# A helical minibinder for the molybdopterin synthase sulfur carrier subunit

The starting design is a 68-residue minibinder that lays its second and third helices against the molybdopterin synthase sulfur carrier subunit from Secundilactobacillus. All structures and binding effects described here come from computation rather than measurement.

Target sequence: MGGMTMQLKVKLFAMLREQLGETVTLNLGDKATAEAVKPALIERFPAAKPILETARLAINQDFVSDEAMTLAPGDEVALIPPVSGG

Starting binder sequence: PIRRLLRYHGDERKVRRALRLAREYLKHAGRISEHDRDVVYDIVKAVLKVDDRTAVKMRDEIIRILSQ

Backbone model:
């Protein structure tokens, strides 16, 4: 049972919110980095892969520049769709 | 500058953070669409946690600032 995981709430913006819900709770490994977020969302919502692949991750109110950044349970995570046509 | 935004929310650090995030989001935008405005609204709500009416006003002011 149960390997060690961290629960992370991801806030979804705009059309992502409308299609997938305002938040999604992910179970990630306890050493997960920012790069794990989008693949976990895509696994959960495979039909949304095109939108999820183009969206940008923001952590603690900054767009992520280092995807190797380690996540902590208290981090505020948002997924923001690209500018339209962008 | 941000003087008009500070009328709506007095925490200058949070206001500057919301503006910075919106600027980065719109960095490569050509025309700002209804979708883009909805994202800026969500940025305002998430960072500043203001009521809906204030968020609309701040969204519009942020877009005005960034379109200059």
């Amino acid at each position: 049972m149960g390997g060690m995981t961290m629960q992370l709430k991801v806030k979804l913006f705009a059309m992502l919110r409308e299609q997938l819900g305002e938040t999604v709770t992910l179970n990630l490994g306890d050493k997960a980095t920012a790069e794990a977020v989008k693949p976990a969302l895509i696994e959960r919502f495979p039909a949304a892969k095109p939108i999820l692949e183009t969206a940008r991750l923001a952590i603690n109110q900054d767009f992520v520049s280092d995807e190797a950044m380690t996540l902590a349970p208290g981090d505020e995570v948002a997924l923001i769709p690209p500018v339209s046509g962008g | 500058p941000i003087r008009r935004l500070l009328r709506y929310h007095g925490d200058e650090r949070k206001v500057r953070r919301a503006l910075r995030l919106a600027r980065e989001y719109l960095k490569h935008a050509g025309r700002i669409s209804e979708h883009d405005r909805d994202v800026v609204y969500d940025i305002v709500k998430a960072v500043l946690k203001v009521d809906d009416r204030t968020a609309v006003k701040m969204r519009d002011e942020i877009i005005r600032i960034l379109s200059q």

From binder helix 2, Leu21 and Tyr25 cover the surface around target Phe63, while Arg20 and Glu24 form salt bridges with target Asp62 and Arg56, respectively. Helix 3 runs past target Phe13 and Ala14. The binder's Ser33, on the connecting loop, and its Asp36 hydrogen-bond to Ser84 in the target's C-terminal tail.

Each step mutates the template, meaning the best binder so far, and is judged against it.

## The surface around target Phe63

Step 1 combines p.Tyr25Lys with p.Asp42Asn and is predicted to weaken binding greatly. The variant has no reliable placement on the target. In the template, Tyr25 lies against target Phe63, Ile80, Pro82 and Val83, and Asp42 pairs with target Arg17. Losing either the ring or the charge could be responsible.

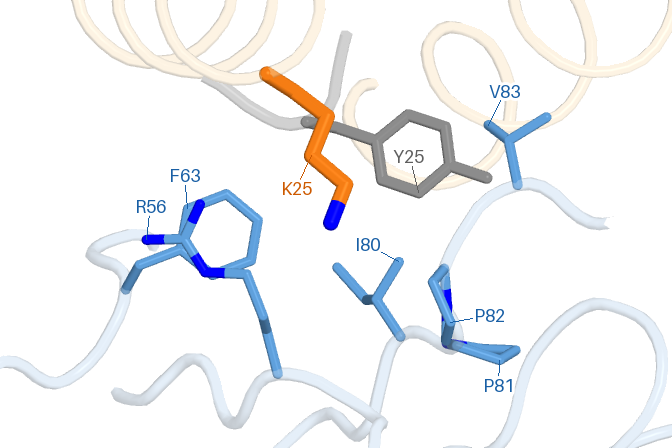
The p.Tyr25Lys site near target Phe63, Ile80, Pro82 and Val83, with the old side chain gray, the new one orange and target residues blue. Each close-up shows one of several predicted models, with close polar atoms joined by dashes; a bond that most other predictions lack is treated as absent in the text.

In step 2, p.Leu21Asp alone brings a large predicted loss. Leucine rests on target Gln61, Asp62 and Phe63, whereas the aspartate variant finds no convincing binding mode. A carboxylate here probably sacrifices nonpolar contact and sits uncomfortably near target Asp62.

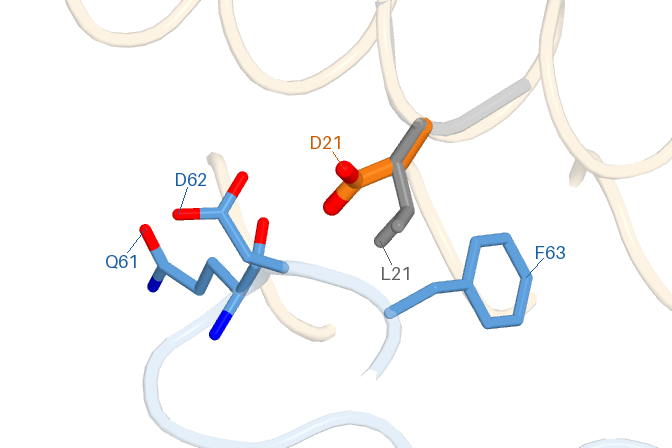
The p.Leu21Asp variant overlaid on the template's pose, beside target Gln61, Asp62 and Phe63.

With p.Tyr25Asn and p.Ala46Met in step 3, the modelled interaction gets much weaker. The complex becomes too uncertain to read. Asparagine is unlikely to replace the broad face of Tyr25, but methionine also adds bulk where Ala46 only grazes target Lys11, Phe13 and Gln61, so the blame cannot be assigned.

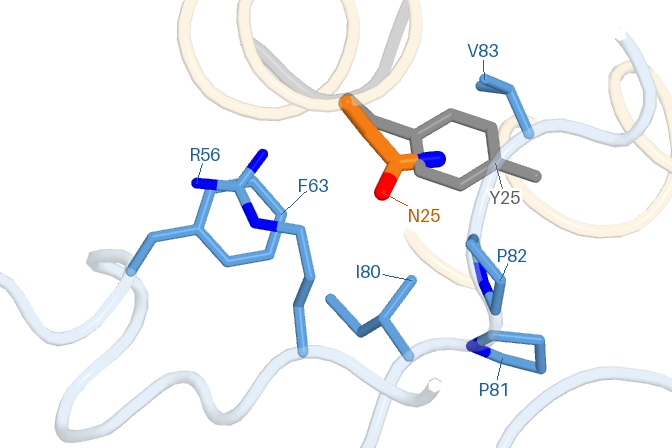
The p.Tyr25Asn site with target Phe63, Ile80, Pro82 and Val83.

Step 4, p.Leu21Gln, is predicted to bind far more weakly. Glutamine is neutral and near leucine in size, yet it too leaves the placement unresolved. This suggests that the spot beside target Phe63 disfavors polar groups even when they carry no charge.

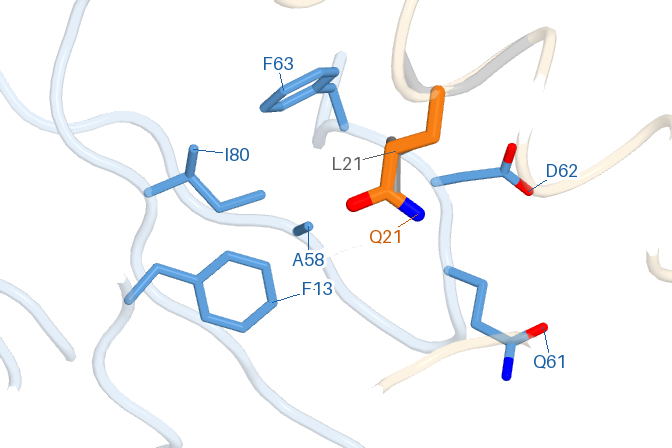
The p.Leu21Gln variant superposed on the template's pose, near target Gln61, Phe63 and Ile80.

## Polar contacts along both helices

Step 5 makes p.Arg17Met, p.Leu21Arg and p.Asp42Glu, for a large predicted loss. No trustworthy complex emerges. Another polar residue at binder position 21 may be enough to explain this. However, binder Arg17 normally leans on target Gln61, and lengthening Asp42 could disturb its bonds to target Arg17 and the Ala14 backbone.

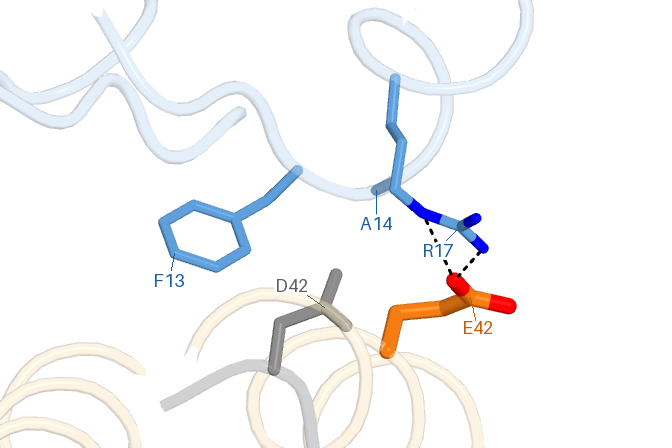
The p.Asp42Glu site with target Phe13, Ala14 and Arg17.

Together, p.Arg17Gly, p.Arg20Asp and p.Asp36Pro are predicted to weaken binding severely in step 6. The new contacts cannot be established, but each mutation has a plausible cost. Glycine removes the side chain touching target Gln61, aspartate reverses the charge facing target Asp62, and proline gives up the carboxylate beside target Ser84.

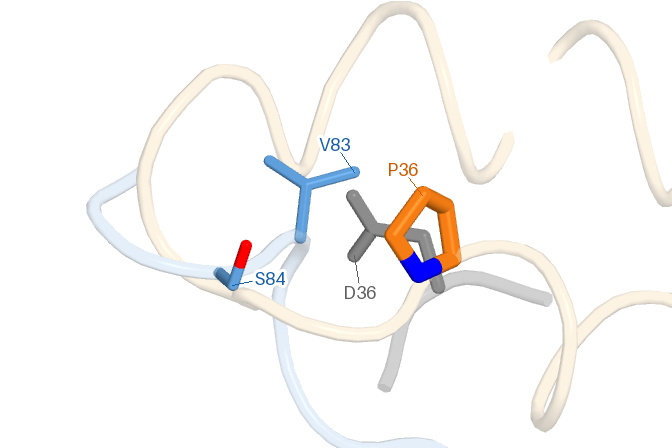
The p.Asp36Pro variant laid over the template's pose, next to target Val83 and Ser84.

For step 7, with p.Arg17Leu, p.Ala29Phe and p.Asp38Ser, the modelled interaction again gets far weaker. The binder's position becomes uncertain. Phenylalanine may crowd target Val83, which Ala29 already touches, serine cannot keep Asp38's salt bridge to target Arg17, and leucine removes a charge near target Gln61. These effects are not separable.

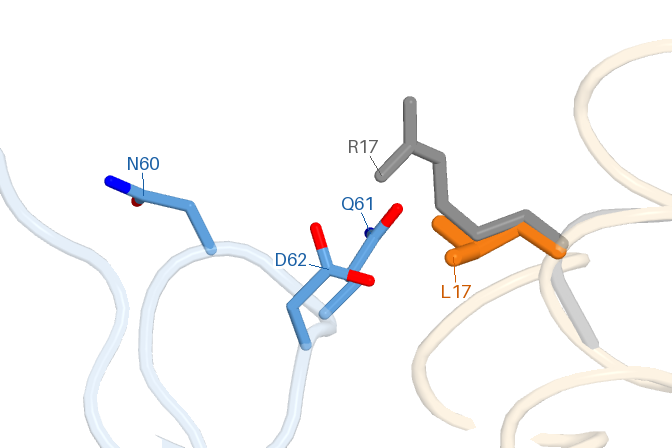
The p.Arg17Leu variant overlaid on the template's pose, by target Asn60, Gln61 and Asp62.

Step 8 pairs p.Leu21Tyr with p.Asp36Pro and is predicted to bind much more weakly. There is no dependable complex to inspect. Tyrosine brings a hydroxyl toward target Phe63, but proline again removes the side-chain bonding to target Ser84, so this says little about whether position 21 accepts a ring.

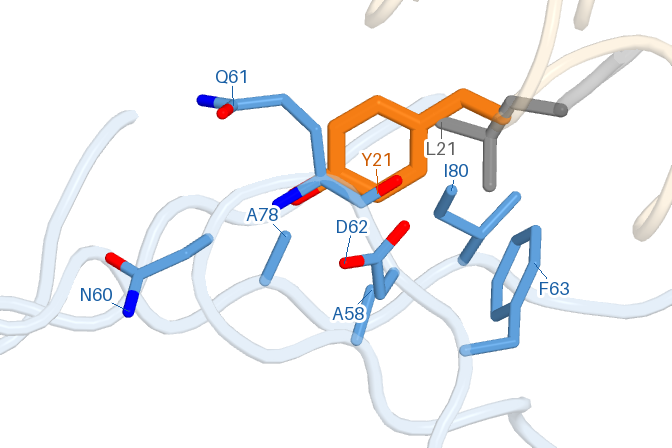
The p.Leu21Tyr site among target Ala58, Gln61, Phe63 and Ile80.

In step 9, p.Arg17Lys leaves predicted binding essentially unchanged. Lysine leans on target Gln61 just as arginine does, suggesting that either long, basic side chain serves. The starting design remains the template.

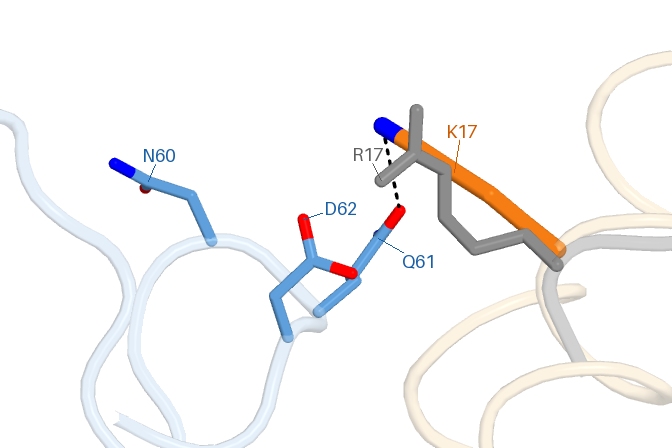
The p.Arg17Lys site with target Asn60, Gln61 and Asp62.

## The rim at target Asp62 and the C-terminal tail

Step 10 introduces p.Arg20Lys and p.Glu24Asp, which together are predicted to strengthen binding. Lys20 preserves the salt bridge to target Asp62. Asp24 still touches target Phe63, but it loses the bridge to target Arg56 and sits near the like charge of Asp62. These contacts do not explain the gain. Both mutations enter the template.

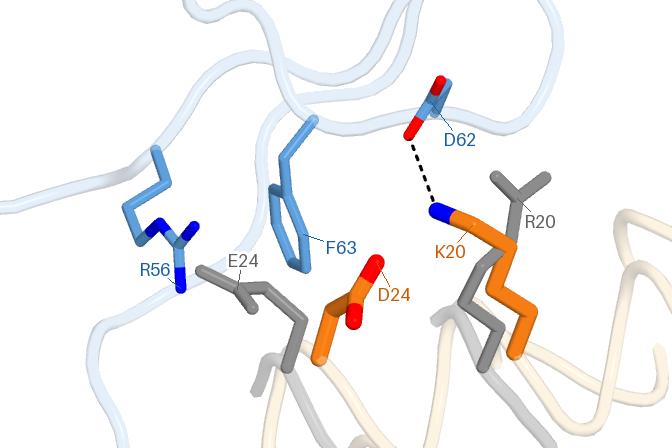
The p.Glu24Asp and p.Arg20Lys sites with target Arg56, Asp62 and Phe63.

A large predicted loss follows p.Lys20Asp, p.Ser33His and p.Ile43Gln in step 11. The variant cannot be placed with any assurance. Aspartate would turn attraction to target Asp62 into repulsion, histidine may be too big for the hydrogen bond to target Ser84, and glutamine puts a polar group against target Phe13. Any of these could contribute.

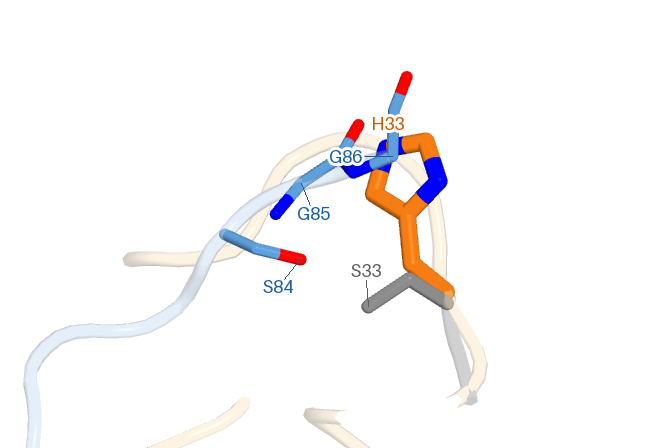
The p.Ser33His variant superposed on the template's pose, beside target Ser84, Gly85 and Gly86.

Step 12, p.Ala18Leu with p.Arg31Asp, is predicted to weaken binding. Binder position 18 makes no lasting target contact before or after. Position 31 loses its backbone hydrogen bond to target Gly86, although binder Ala29 regains contact with target Val83. The loop may shift, perhaps because aspartate is repelled by the target's terminal carboxylate, but an indirect effect of leucine remains possible.

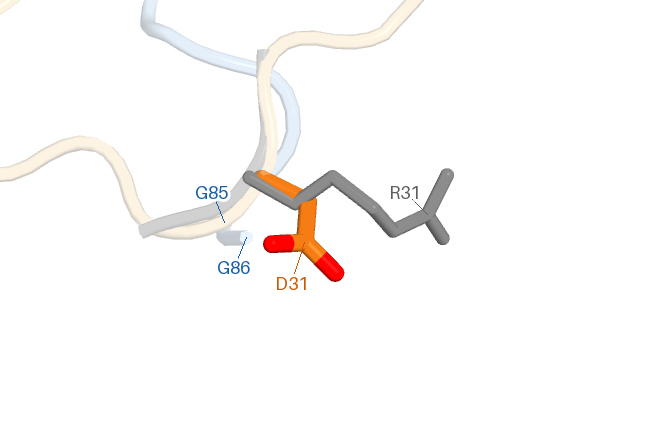
The p.Arg31Asp site near target Gly85 and Gly86.

## The hydrophobic patch and its borders

With p.Leu21Phe in step 13, the modelled interaction gets stronger. The ring keeps contact with target Gln61 and Phe63, leaves Asp62, and reaches Ala58 and Ile80. Fuller coverage of this nonpolar patch probably outweighs the contacts lost elsewhere, from binder Val39 to target Pro81 and binder Ala46 to target Phe13. Phe21 joins the template.

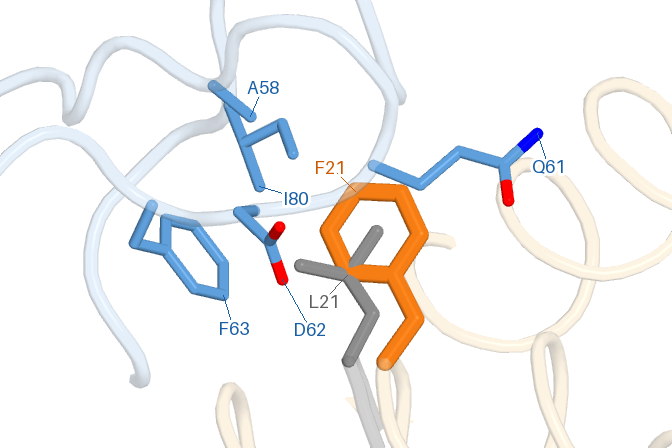
The p.Leu21Phe site with target Ala58, Gln61, Phe63 and Ile80.

Step 14 combines p.Arg17Asn and p.Tyr25Val and is predicted to bind far more weakly. No credible arrangement remains. In this template, binder Arg17 hydrogen-bonds to target Gln61 and the Asn60 backbone and pairs with Asp62, a network asparagine is unlikely to reproduce. Valine, though hydrophobic, may be too small to span target Phe63 to Val83 as Tyr25 does.

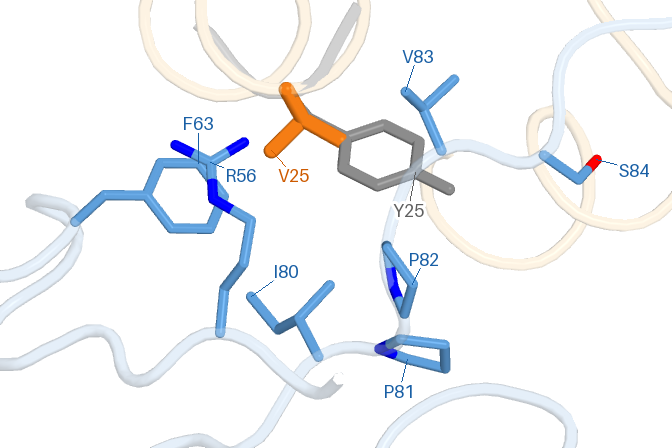
The p.Tyr25Val variant laid over the template's pose, near target Phe63, Ile80, Pro82 and Val83.

In step 15, p.Asp36Ser and p.Ile43Val give a predicted loss. Asp36 hydrogen-bonds to target Ser84 and the backbone of Ser84 and Gly85, whereas serine only brushes the tail. Val43 keeps the contact with target Phe13, which binder Ala46 regains, while binder Tyr25 slips off target Pro82. The missing hydrogen bonds are the likelier cause, though neither mutation is tested alone.

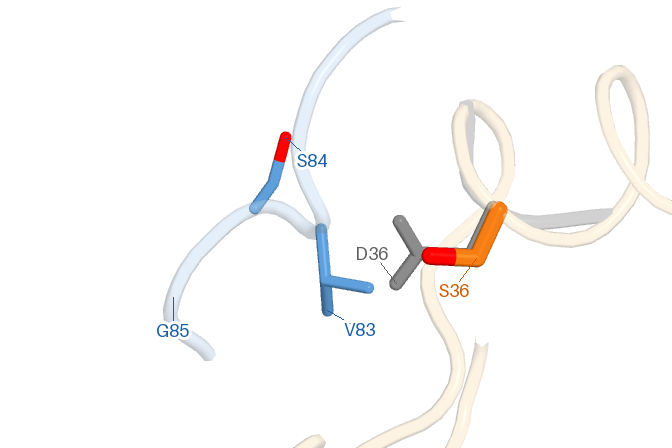
The p.Asp36Ser site with target Val83, Ser84 and Gly85.

Step 16, p.Asp24Ile, is predicted to weaken binding sharply. Isoleucine removes the like-charge pairing with target Asp62 and might seem suited to Phe63, yet the binder no longer settles reliably. Since both glutamate and aspartate are accommodated, this border near target Arg56 may prefer an acidic side chain to a branched hydrophobic one.

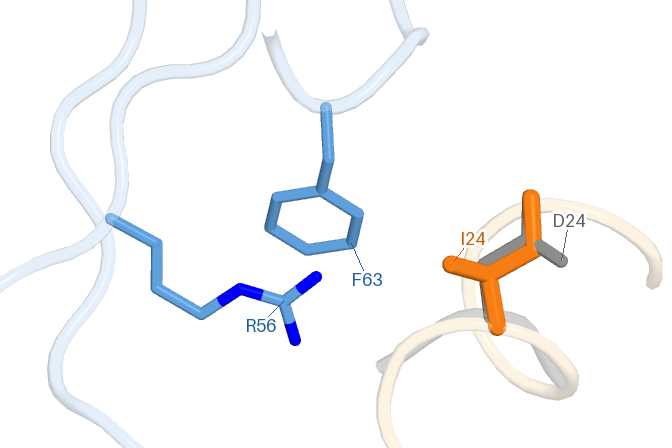
The p.Asp24Ile variant overlaid on the template's pose, beside target Arg56 and Phe63.

## Helix 3 and the surface around target Phe13

Step 17 makes p.Gly30Lys, p.Asp38Glu and p.Ala46Leu, and the result is predicted to bind more tightly. Leu46 settles against target Phe13 and Glu76, where alanine hardly reaches the surface. Asp38 has no salt bridge in this template, but the longer Glu38 reaches target Arg17 and Ala14, while remaining near target Glu18. Lys30 only skims the tail.

Elsewhere, binder Lys49 pairs with target Glu76 and binder Arg31 rests on target Gly85. Binder Arg17 loses its hydrogen bond to target Gln61, and binder Ile43 leaves target Phe13. Added packing and salt bridges plausibly explain the gain, with no single mutation isolated. All three are kept.

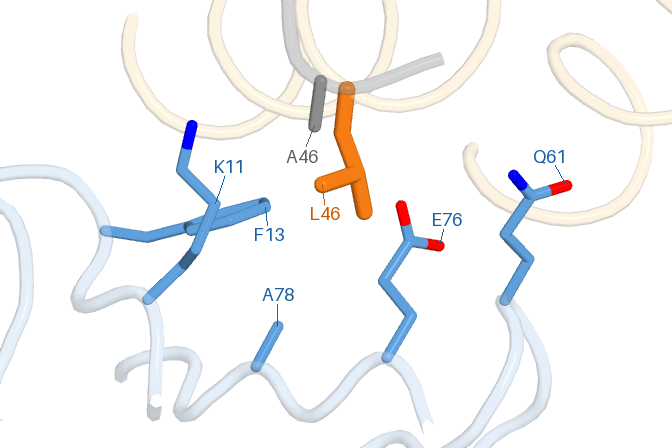
The p.Ala46Leu site with target Lys11, Phe13 and Glu76.

## What this target wants

The best design overall carries p.Arg20Lys, p.Leu21Phe, p.Glu24Asp, p.Gly30Lys, p.Asp38Glu and p.Ala46Leu. It is predicted to bind far more tightly than the start, with a confidently modelled interface.

Final binder sequence: PIRRLLRYHGDERKVRRALKFARDYLKHAKRISEHDREVVYDIVKLVLKVDDRTAVKMRDEIIRILSQ

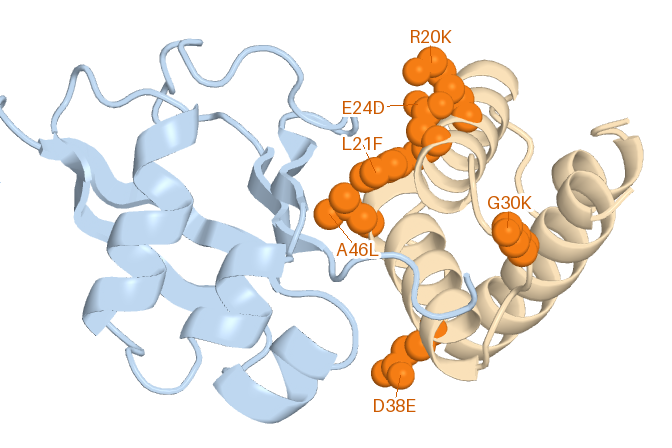
The whole final complex, with the target pale blue, the binder pale orange and side chains that differ from the start as orange spheres.

The predictions favor an aromatic center, with binder Phe21 and Tyr25 covering target Ala58, Phe63, Ile80, Pro82 and Val83, and nearby Leu46 against target Phe13. Around it, they favor basic residues at binder positions 17 and 20, facing target Gln61 and Asp62, and an acidic one at 24. Acids at binder positions 38 and 42 meet target Arg17, while binder Ser33 and Asp36 hold the target's tail through hydrogen bonds.

The clearest things to avoid are aspartate or glutamine at binder position 21 and isoleucine at 24, each a large predicted loss on its own. Replacing Tyr25 with a nonaromatic residue, reversing the charge at 20 and removing Asp36 also look unfavorable, although that evidence comes only from combined mutations.